# Nanobody variants against a DUF1127 domain-containing protein

Target, a DUF1127 domain-containing protein: MATTDIHSIPATRQPGFAGMMARLRSARSRRAEYHRVYGELEQYSDRELTDIGISRANIRDIAWQAAYGG

Starting nanobody, numbered sequentially along its chain: QVQLQESGGGLVQAGGSLRLSCAASGRGFRILLTGWYRQAPGKEREFVATIFSSGPTNYADSVKGRFTISRDNAKNTVYLQMNSLKPEDTAVYYCAAYAVSPDGYYSSGSAISAYWGQGTQVTVSS

A model of the two together, with the target as the first chain:
């Protein structure tokens, strides 16, 4: 009986597992940022948005740029 | 933090032109939009123009067709080209940037912070 089988190497030792986990963590963080920015802007009245030069139609794009821009 | 410095204000005859600049410096923040606002004596501060990091622009009705906002990303600078100036345009002009912090993920009570410049005076004589 083989005591160690190279085909059974745990996934945690595979190249890129840390990279995969970092990408998953980054994706969750960006989604949370999108919803945080969207939620904050959605609470403003139309007048308050207009006072800072934003229309309600811009909120989705602004939140997207905050989370996924750059 | 984001720091903003306005320049380009001054005295100009009615019908003339001025170009305001807003230079941004600092690190660790993503600017979502930059805008110009103005305040005349005895009046509330009012919106003039904004430019989004994604490109779109918005203008107050009172300046449409006369003012143009633009951005030079290489210099981290936003401009306001003001043409056909009127005495009613006389005000202190403020630049503001709205940005998210690099650690804004659940770490603060606000997703967006506003940063303001100190203002530059524009005076339009008749």
């Amino acid at each position: 009986m083989a005591t160690t089988d190279i085909h059974s190497i745990p996934a945690t030792r595979q190249p890129g597992f840390a990279g995969m986990m970092a990408r998953l963590r980054s994706a969750r963080s960006r989604r949370a940022e999108y919803h945080r920015v969207y939620g904050e802007l959605e609470q403003y009245s139309d007048r308050e948005l207009t006072d800072i030069g934003i229309s309600r139609a811009n909120i989705r794009d602004i939140a997207w740029q905050a989370a996924y821009g750059g | 933090q984001v720091q903003l410095q306005e320049s380009g204000g001054g005295l100009v005859q009615a019908g003339g032109s001025l170009r305001l600049s807003c230079a941004a410096s600092g690190r660790g923040f993503r600017i979502l939009l930059t805008g110009w606002y103005r305040q005349a004596p005895g009046k509330e501060r009012e919106f003039v123009a904004t430019i989004f990091s994604s490109g779109p622009t918005n203008y107050a009705d009172s300046v449409k067709g006369r003012f143009t906002i633009s951005r030079d990303n290489a210099k981290n600078t936003v401009y306001l080209q003001m043409n056909s100036l009127k005495p009613e345009d006389t005000a202190v002009y403020y630049c503001a940037a709205y940005a998210v912090s690099p650690d804004g993920y659940y770490s603060s009570g606000s997703a967006i912070s506003a940063y303001w410049g100190q203002g530059t005076q524009v005076t339009v004589s008749s």

All structures and binding outcomes here come from computation, not measurement.

## Step 1: R30N, F52Y and S53L

Checked in silico, R30N, F52Y and S53L look like an upgrade. In the binder's CDR2, Tyr52 gives up phenylalanine's contact with target Ile62 but hydrogen-bonds to target Asn58 and the Ser55 backbone. Leu53 rests against target Gln65, which serine only grazed. In CDR1, Asn30 loses arginine's backbone bonds to target Ala66 and Gly69, but removes a positive charge near the target's own Arg30. No replacement can be credited alone, and all three enter the working design.

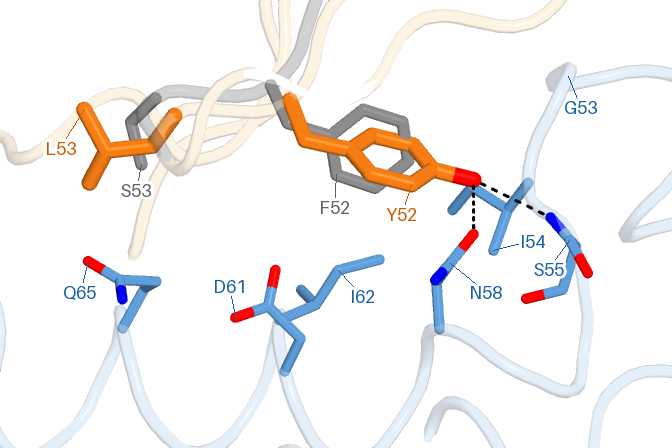
F52Y and S53L near target Ser55, Asn58, Ile62 and Gln65, with old side chains gray, new ones orange and target residues blue. The close-ups each come from a single predicted structure, whose polar contacts are dashed; a bond that most other predictions lack is treated as absent in the text.

## Step 2: N30R

For N30R, the model predicts improved binding. Asn30 has no lasting contact, whereas the restored arginine hydrogen-bonds to the backbone of target Ala66 and Gly69 and lies against Gly69. Its reach apparently outweighs any charge repulsion. Arg30 joins the working design.

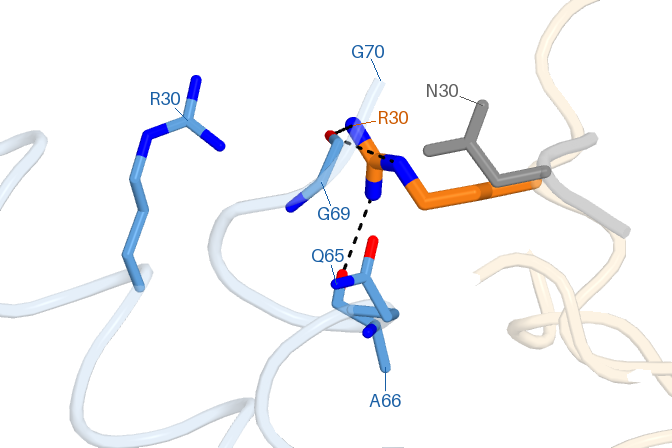
N30R beside target Arg30, Ala66 and Gly69.

## Step 3: L33V, Y52F and A111I

After L33V, Y52F and A111I, a large loss in affinity is expected. Binder residue 33 shifts from target Ile54 to Ile62, and Phe52 trades tyrosine's hydrogen bonds for wider packing. Ile111 keeps alanine's contacts with target Arg36, Val37 and Glu40. These contacts do not explain so large a loss, and the working design stands.

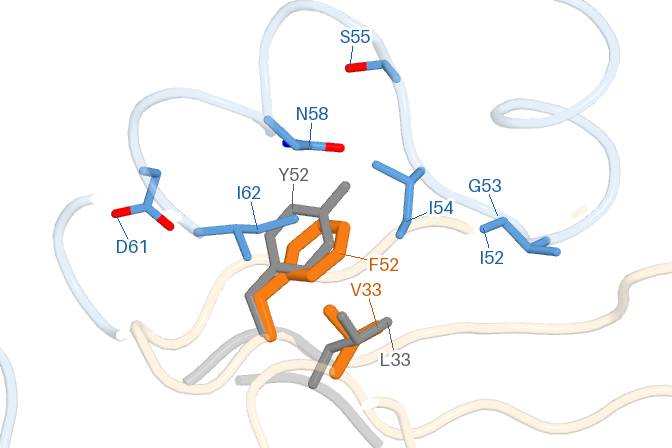
Y52F and L33V near target Ile54, Asn58 and Ile62.

## Step 4: T50N, S54N and A111N

The binder bearing T50N, S54N and A111N is predicted to stick far worse than the working design. It cannot be placed reliably on the target, so only the old contacts offer clues. Thr50 hydrogen-bonds to the target's Gly53 backbone, Ser54 to its Asp61, and the Ala111 backbone to its Glu40. Asparagine may fit poorly where these small residues sit. None of the three is kept.

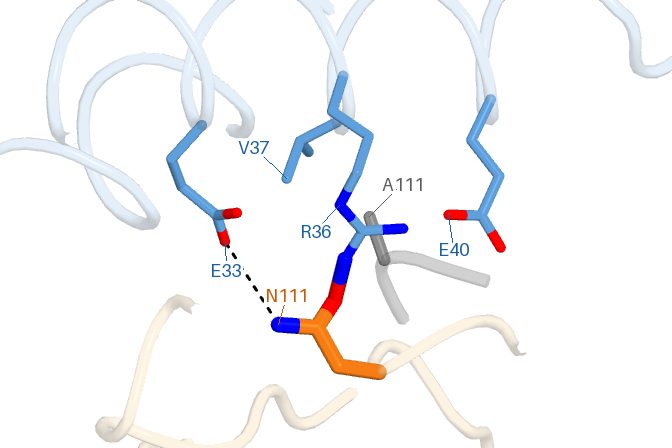
A111N beside target Arg36, Val37 and Glu40.

## Step 5: L33A, Y105F and S110N

The computed consequence of L33A, Y105F and S110N is a large loss in complex formation. No dependable binding geometry emerges. In the working design, Leu33 touches target Ile54, Tyr105 leans on target Arg36, and Ser110 hydrogen-bonds to target Glu40. Trimming the leucine or disturbing that bond could be costly, but the effects cannot be separated. The set is discarded.

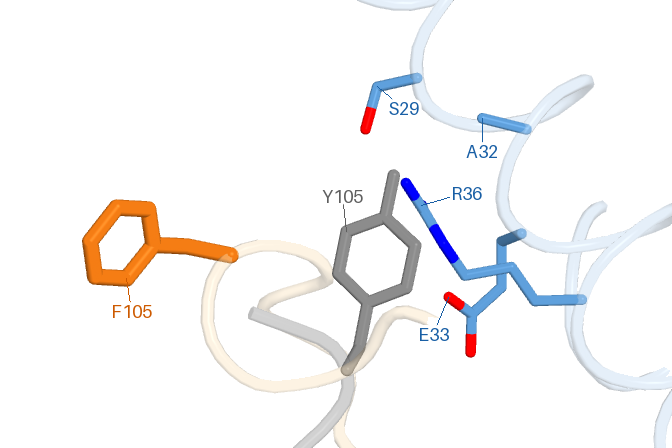
Y105F laid onto the earlier design's pose, near target Glu33 and Arg36.

## Step 6: Y105D

Tested in silico, Y105D looks like a wash. Aspartate loses the ring's contact with target Arg36 and forms no steady salt bridge, despite its opposite charge. The binder's neighboring Tyr106 takes over against Arg36, which may compensate. The working design retains Tyr105.

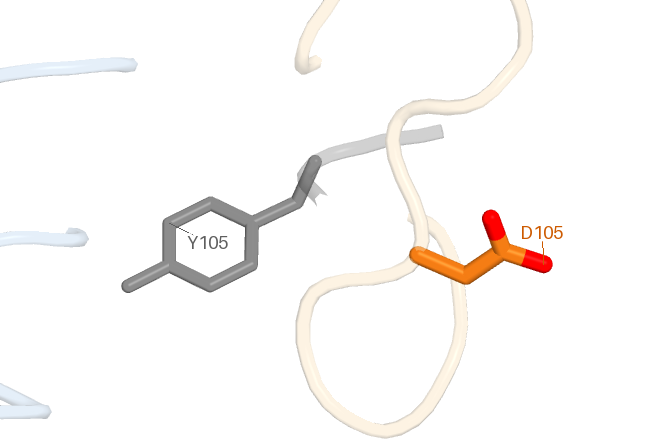
Y105D with the old binder laid onto the new pose and no target residue close enough to draw.

## Step 7: Y52R, L53M and A111T

The model reports severely impaired binding for Y52R, L53M and A111T. The complex is too uncertain to reveal new contacts. At stake are Tyr52's bonds to target Ser55 and Asn58, Leu53's contact with target Gln65, and Ala111's fit against target Arg36 and Val37. A charge at binder position 52 or branching at 111 could be responsible. Nothing carries forward.

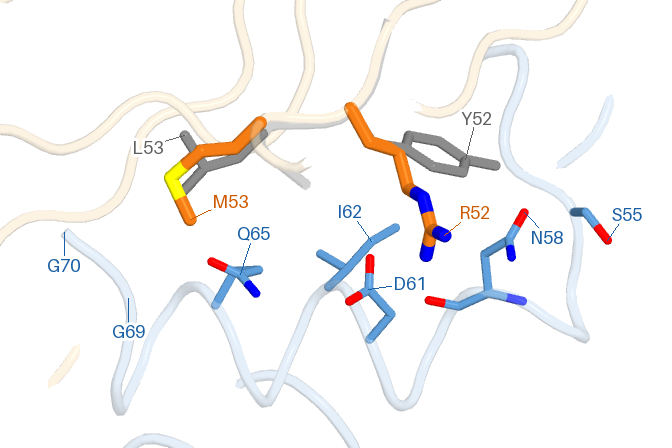
Y52R and L53M superimposed on the earlier pose, near target Asn58, Asp61 and Gln65.

## Step 8: L33N, S54M and Y106F

With L33N, S54M and Y106F, predicted affinity falls far below that of the working design. No credible pose is found. Asn33 makes a hydrophobic neighbor of target Ile54 polar, and Met54 cannot donate serine's hydrogen bond to target Asp61. Both are likelier causes than replacing Tyr106, which has no stable contact, though neither is isolated. All three are dropped.

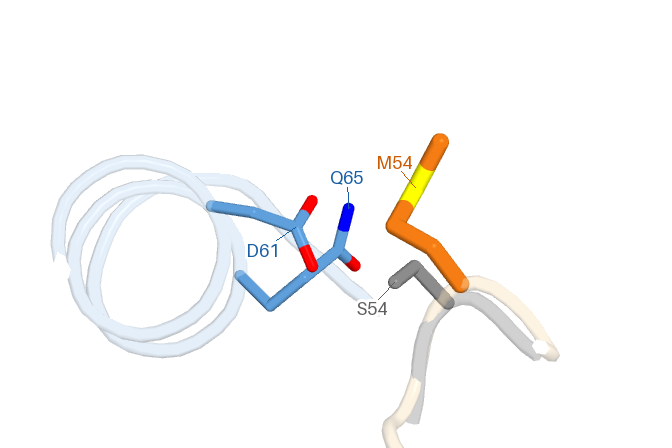
S54M overlaid on the earlier pose, beside target Asp61 and Gln65.

## Step 9: N58D, Y105V and A111V

A binder carrying N58D, Y105V and A111V is expected to hold the target far less well. Its placement is unresolved. Binder Asn58 hydrogen-bonds to the target's Gly53 backbone, and aspartate lacks the amide's donor group. The valines may also upset packing around target Arg36, one by removing a ring and the other by adding bulk. The working design is unchanged.

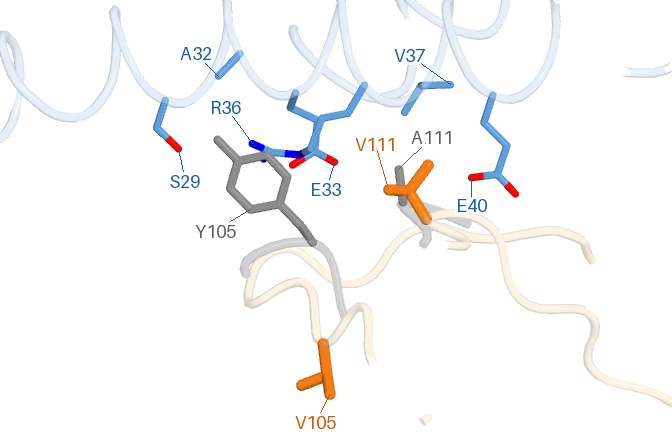
A111V and Y105V near target Glu33, Arg36, Val37 and Glu40.

## Step 10: R30Y

R30Y alone brings a large predicted loss in complex formation. The model no longer settles on a bound arrangement. Tyrosine's rigid ring and single hydroxyl probably cannot reproduce the flexible arginine's bonds to the backbone of target Ala66 and Gly69. The binder keeps Arg30.

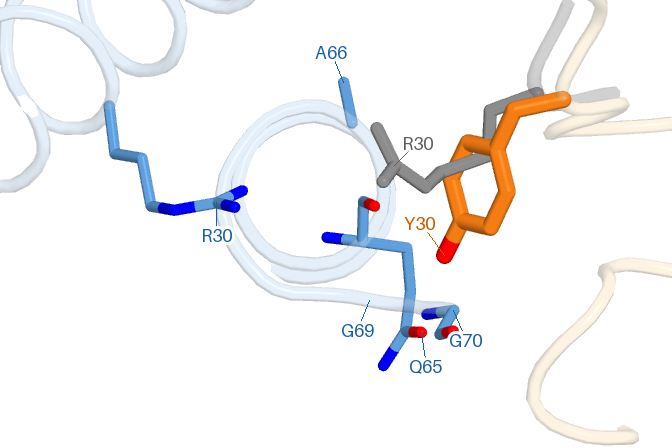
R30Y laid onto the earlier pose, near target Arg30, Ala66 and Gly69.

## Step 11: Y98M, S110R and I112H

In silico, Y98M, S110R and I112H look like a major downgrade. There is no trustworthy pose to inspect. Beforehand, Tyr98 covers target Ile52, Ser110 bonds to target Glu40, and Ile112 nestles against target Val37 and Leu41. Disturbing two hydrophobic contacts at once, one with a polar histidine, is a plausible cause. The variant is set aside.

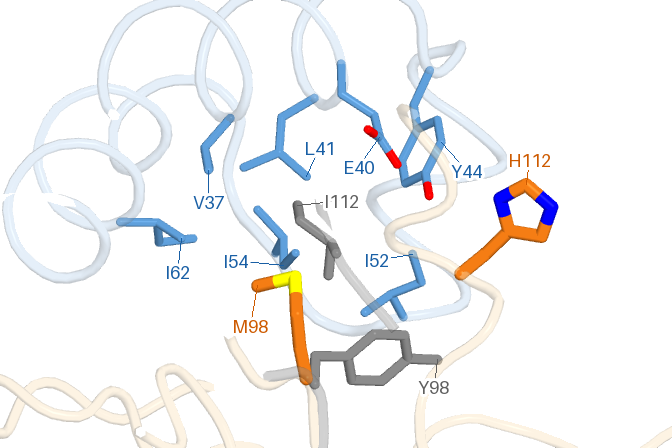
I112H and Y98M superimposed on the earlier pose, near target Val37, Leu41 and Ile52.

## Step 12: R30K, S54T and S110N

The model's output for R30K, S54T and S110N is impaired binding. Lys30 still bonds to the target backbone, now at Gln65 as well as Ala66 and Gly69. Thr54 and Asn110 touch the target but lose the serines' hydrogen bonds to its Asp61 and Glu40. Those losses may explain the decline: even threonine, which keeps a hydroxyl, need not keep serine's bond. The working design stays.

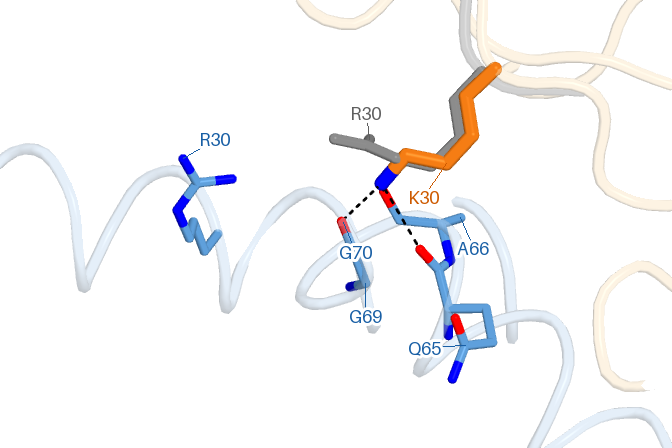
R30K beside target Gln65, Ala66 and Gly69.

## Step 13: A111H

After A111H, the binder is predicted to lose affinity. His111 keeps the backbone bond to target Glu40 and adds a hydrogen bond to target Glu33, while the binder's Ile112 backbone also bonds to Glu40. However, alanine's packing against target Arg36 and Val37 disappears. A close fit to this helix seems worth more than extra hydrogen bonds, and Ala111 remains.

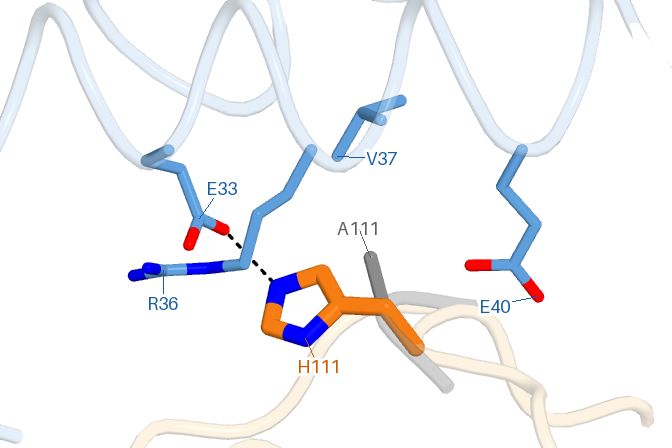
A111H among target Glu33, Arg36, Val37 and Glu40.

## Step 14: Y52L

The binder bearing Y52L is predicted to stick better than the working design. Leucine gives up tyrosine's hydrogen bonds but contacts target Ile62 as well as Asn58. Elsewhere, binder Asn58 gains a bond to target Asn58, and binder Leu33 loses touch with target Ile54. A smaller hydrophobic side chain may let CDR2 sit more comfortably on this helix. Leu52 is adopted.

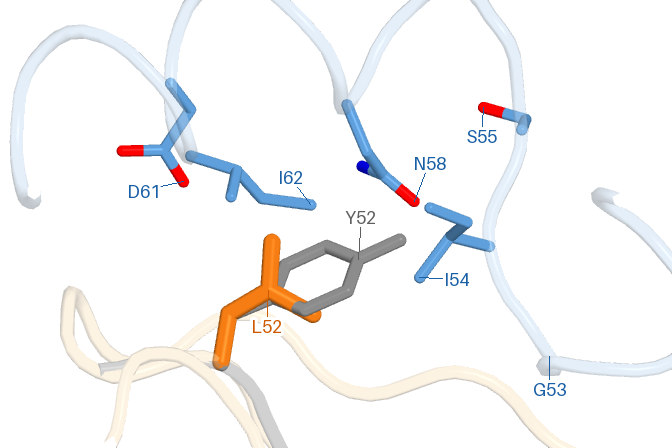
Y52L near target Ser55, Asn58 and Ile62.

## Step 15: L52D, Y106W and A111R

The modelled effect of L52D, Y106W and A111R on complex formation is a large loss. No reliable complex results. Asp52 would put charge beside hydrophobic target Ile62, and Arg111 might crowd alanine's site against target Arg36 and Val37. The replaced Tyr106 only brushes that target arginine. Individual contributions are unknown, and none of the replacements is retained.

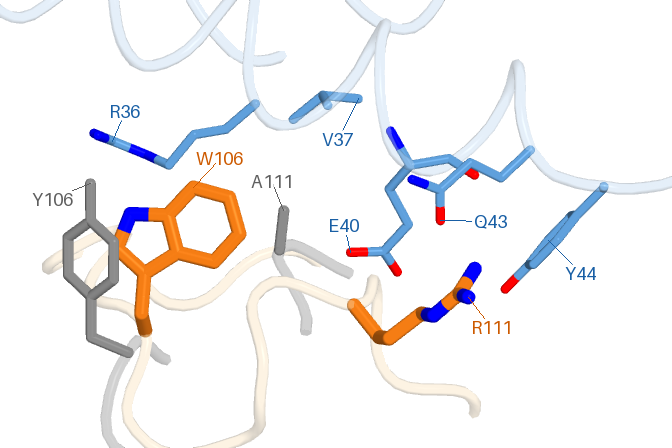
A111R and Y106W overlaid on the earlier pose, near target Arg36, Val37 and Glu40.

## Step 16: Y105D, S110R and I112L

Checked computationally, Y105D, S110R and I112L come out about even with the working design. Asp105 loses contact with target Arg36, and Leu112 holds target Leu41 but not Val37. In return, Arg110 hydrogen-bonds to target Tyr44, where serine now only skims target Glu40, and Tyr106 bonds to target Glu33. Gains and losses may cancel, and the working design is kept.

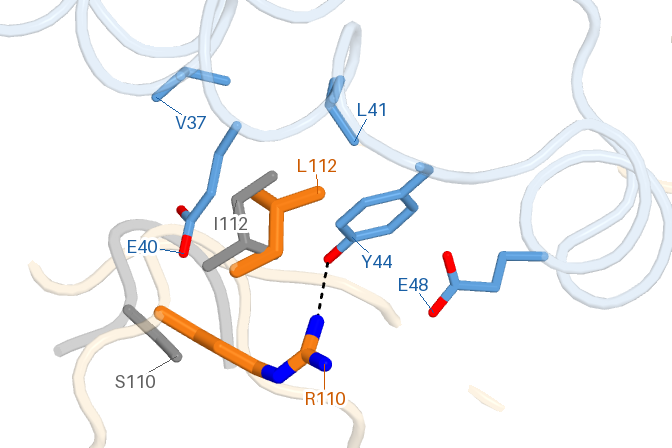
I112L and S110R near target Val37, Glu40, Leu41 and Tyr44.

## Step 17: R30T, L52I and I112Y

For R30T, L52I and I112Y, the model predicts greatly impaired binding. Thr30 loses arginine's bond to the target's Ala66 backbone, while binder Ile52 keeps leucine's partners. Tyr112 leaves target Val37 and lies along Glu40, Leu41 and Tyr44, hydrogen-bonding to the last. Steps 2 and 10 make the missing arginine a suspect, though the other replacements may contribute. None is adopted.

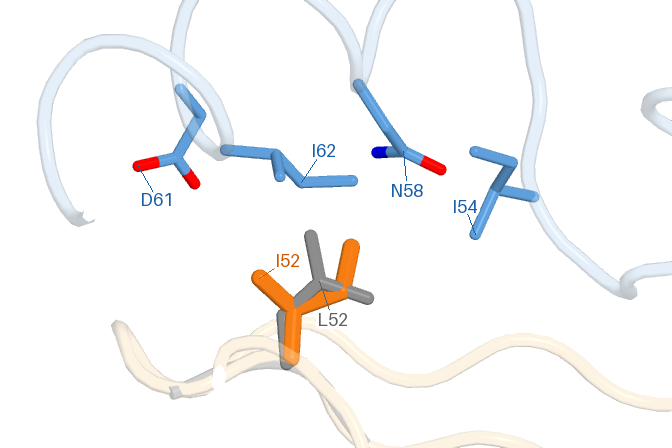
L52I near target Ile54, Asn58 and Ile62.

## The overall best design

The best design is the one from step 14: QVQLQESGGGLVQAGGSLRLSCAASGRGFRILLTGWYRQAPGKEREFVATILLSGPTNYADSVKGRFTISRDNAKNTVYLQMNSLKPEDTAVYYCAAYAVSPDGYYSSGSAISAYWGQGTQVTVSS

It differs from the start by F52L and S53L. It is predicted to bind far better, with a confidently modelled interface.

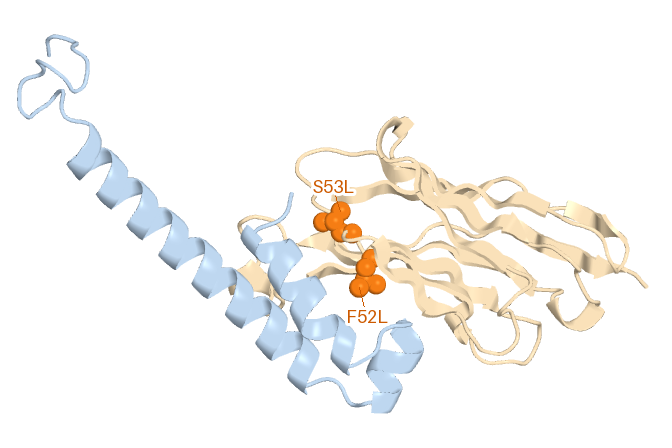
The whole final complex, with the target pale blue, the binder pale orange and side chains that differ from the start as orange spheres.

## What this target wants from a binder

In CDR2, the predictions favor leucines at binder positions 52 and 53, facing target Asn58, Ile62 and Gln65, although Leu53 is never tested alone. Beside them, Ser54 supplies a small hydroxyl for target Asp61. In CDR1, they favor a long hydrogen-bond donor at position 30, where arginine beats both asparagine and tyrosine.

In CDR3, they favor a small Ala111 and an aliphatic Ile112 against the target helix bearing Arg36, Val37, Glu40 and Leu41. Every variant with a larger residue at 111 fares worse, though only histidine is isolated. Binder position 105 tolerates aspartate, and 110 accepts arginine in one combination.

The modelled interface also rests on the binder's aromatic Tyr37, Phe47 and Tyr98 and its hydrogen-bonding Thr50 and Asn58, all gathered around target Ile52 and Gly53. The binder's hydrophobic Leu32 and Val100 cover target Ala66.

The predictions argue against losing binder Arg30 or enlarging Ala111. On the weaker evidence of combined replacements, they also disfavor charge at binder position 52, rings at 112, and replacing Leu33 or Ser54. Against this target's helices, they tend to favor a close fit over added hydrogen bonds.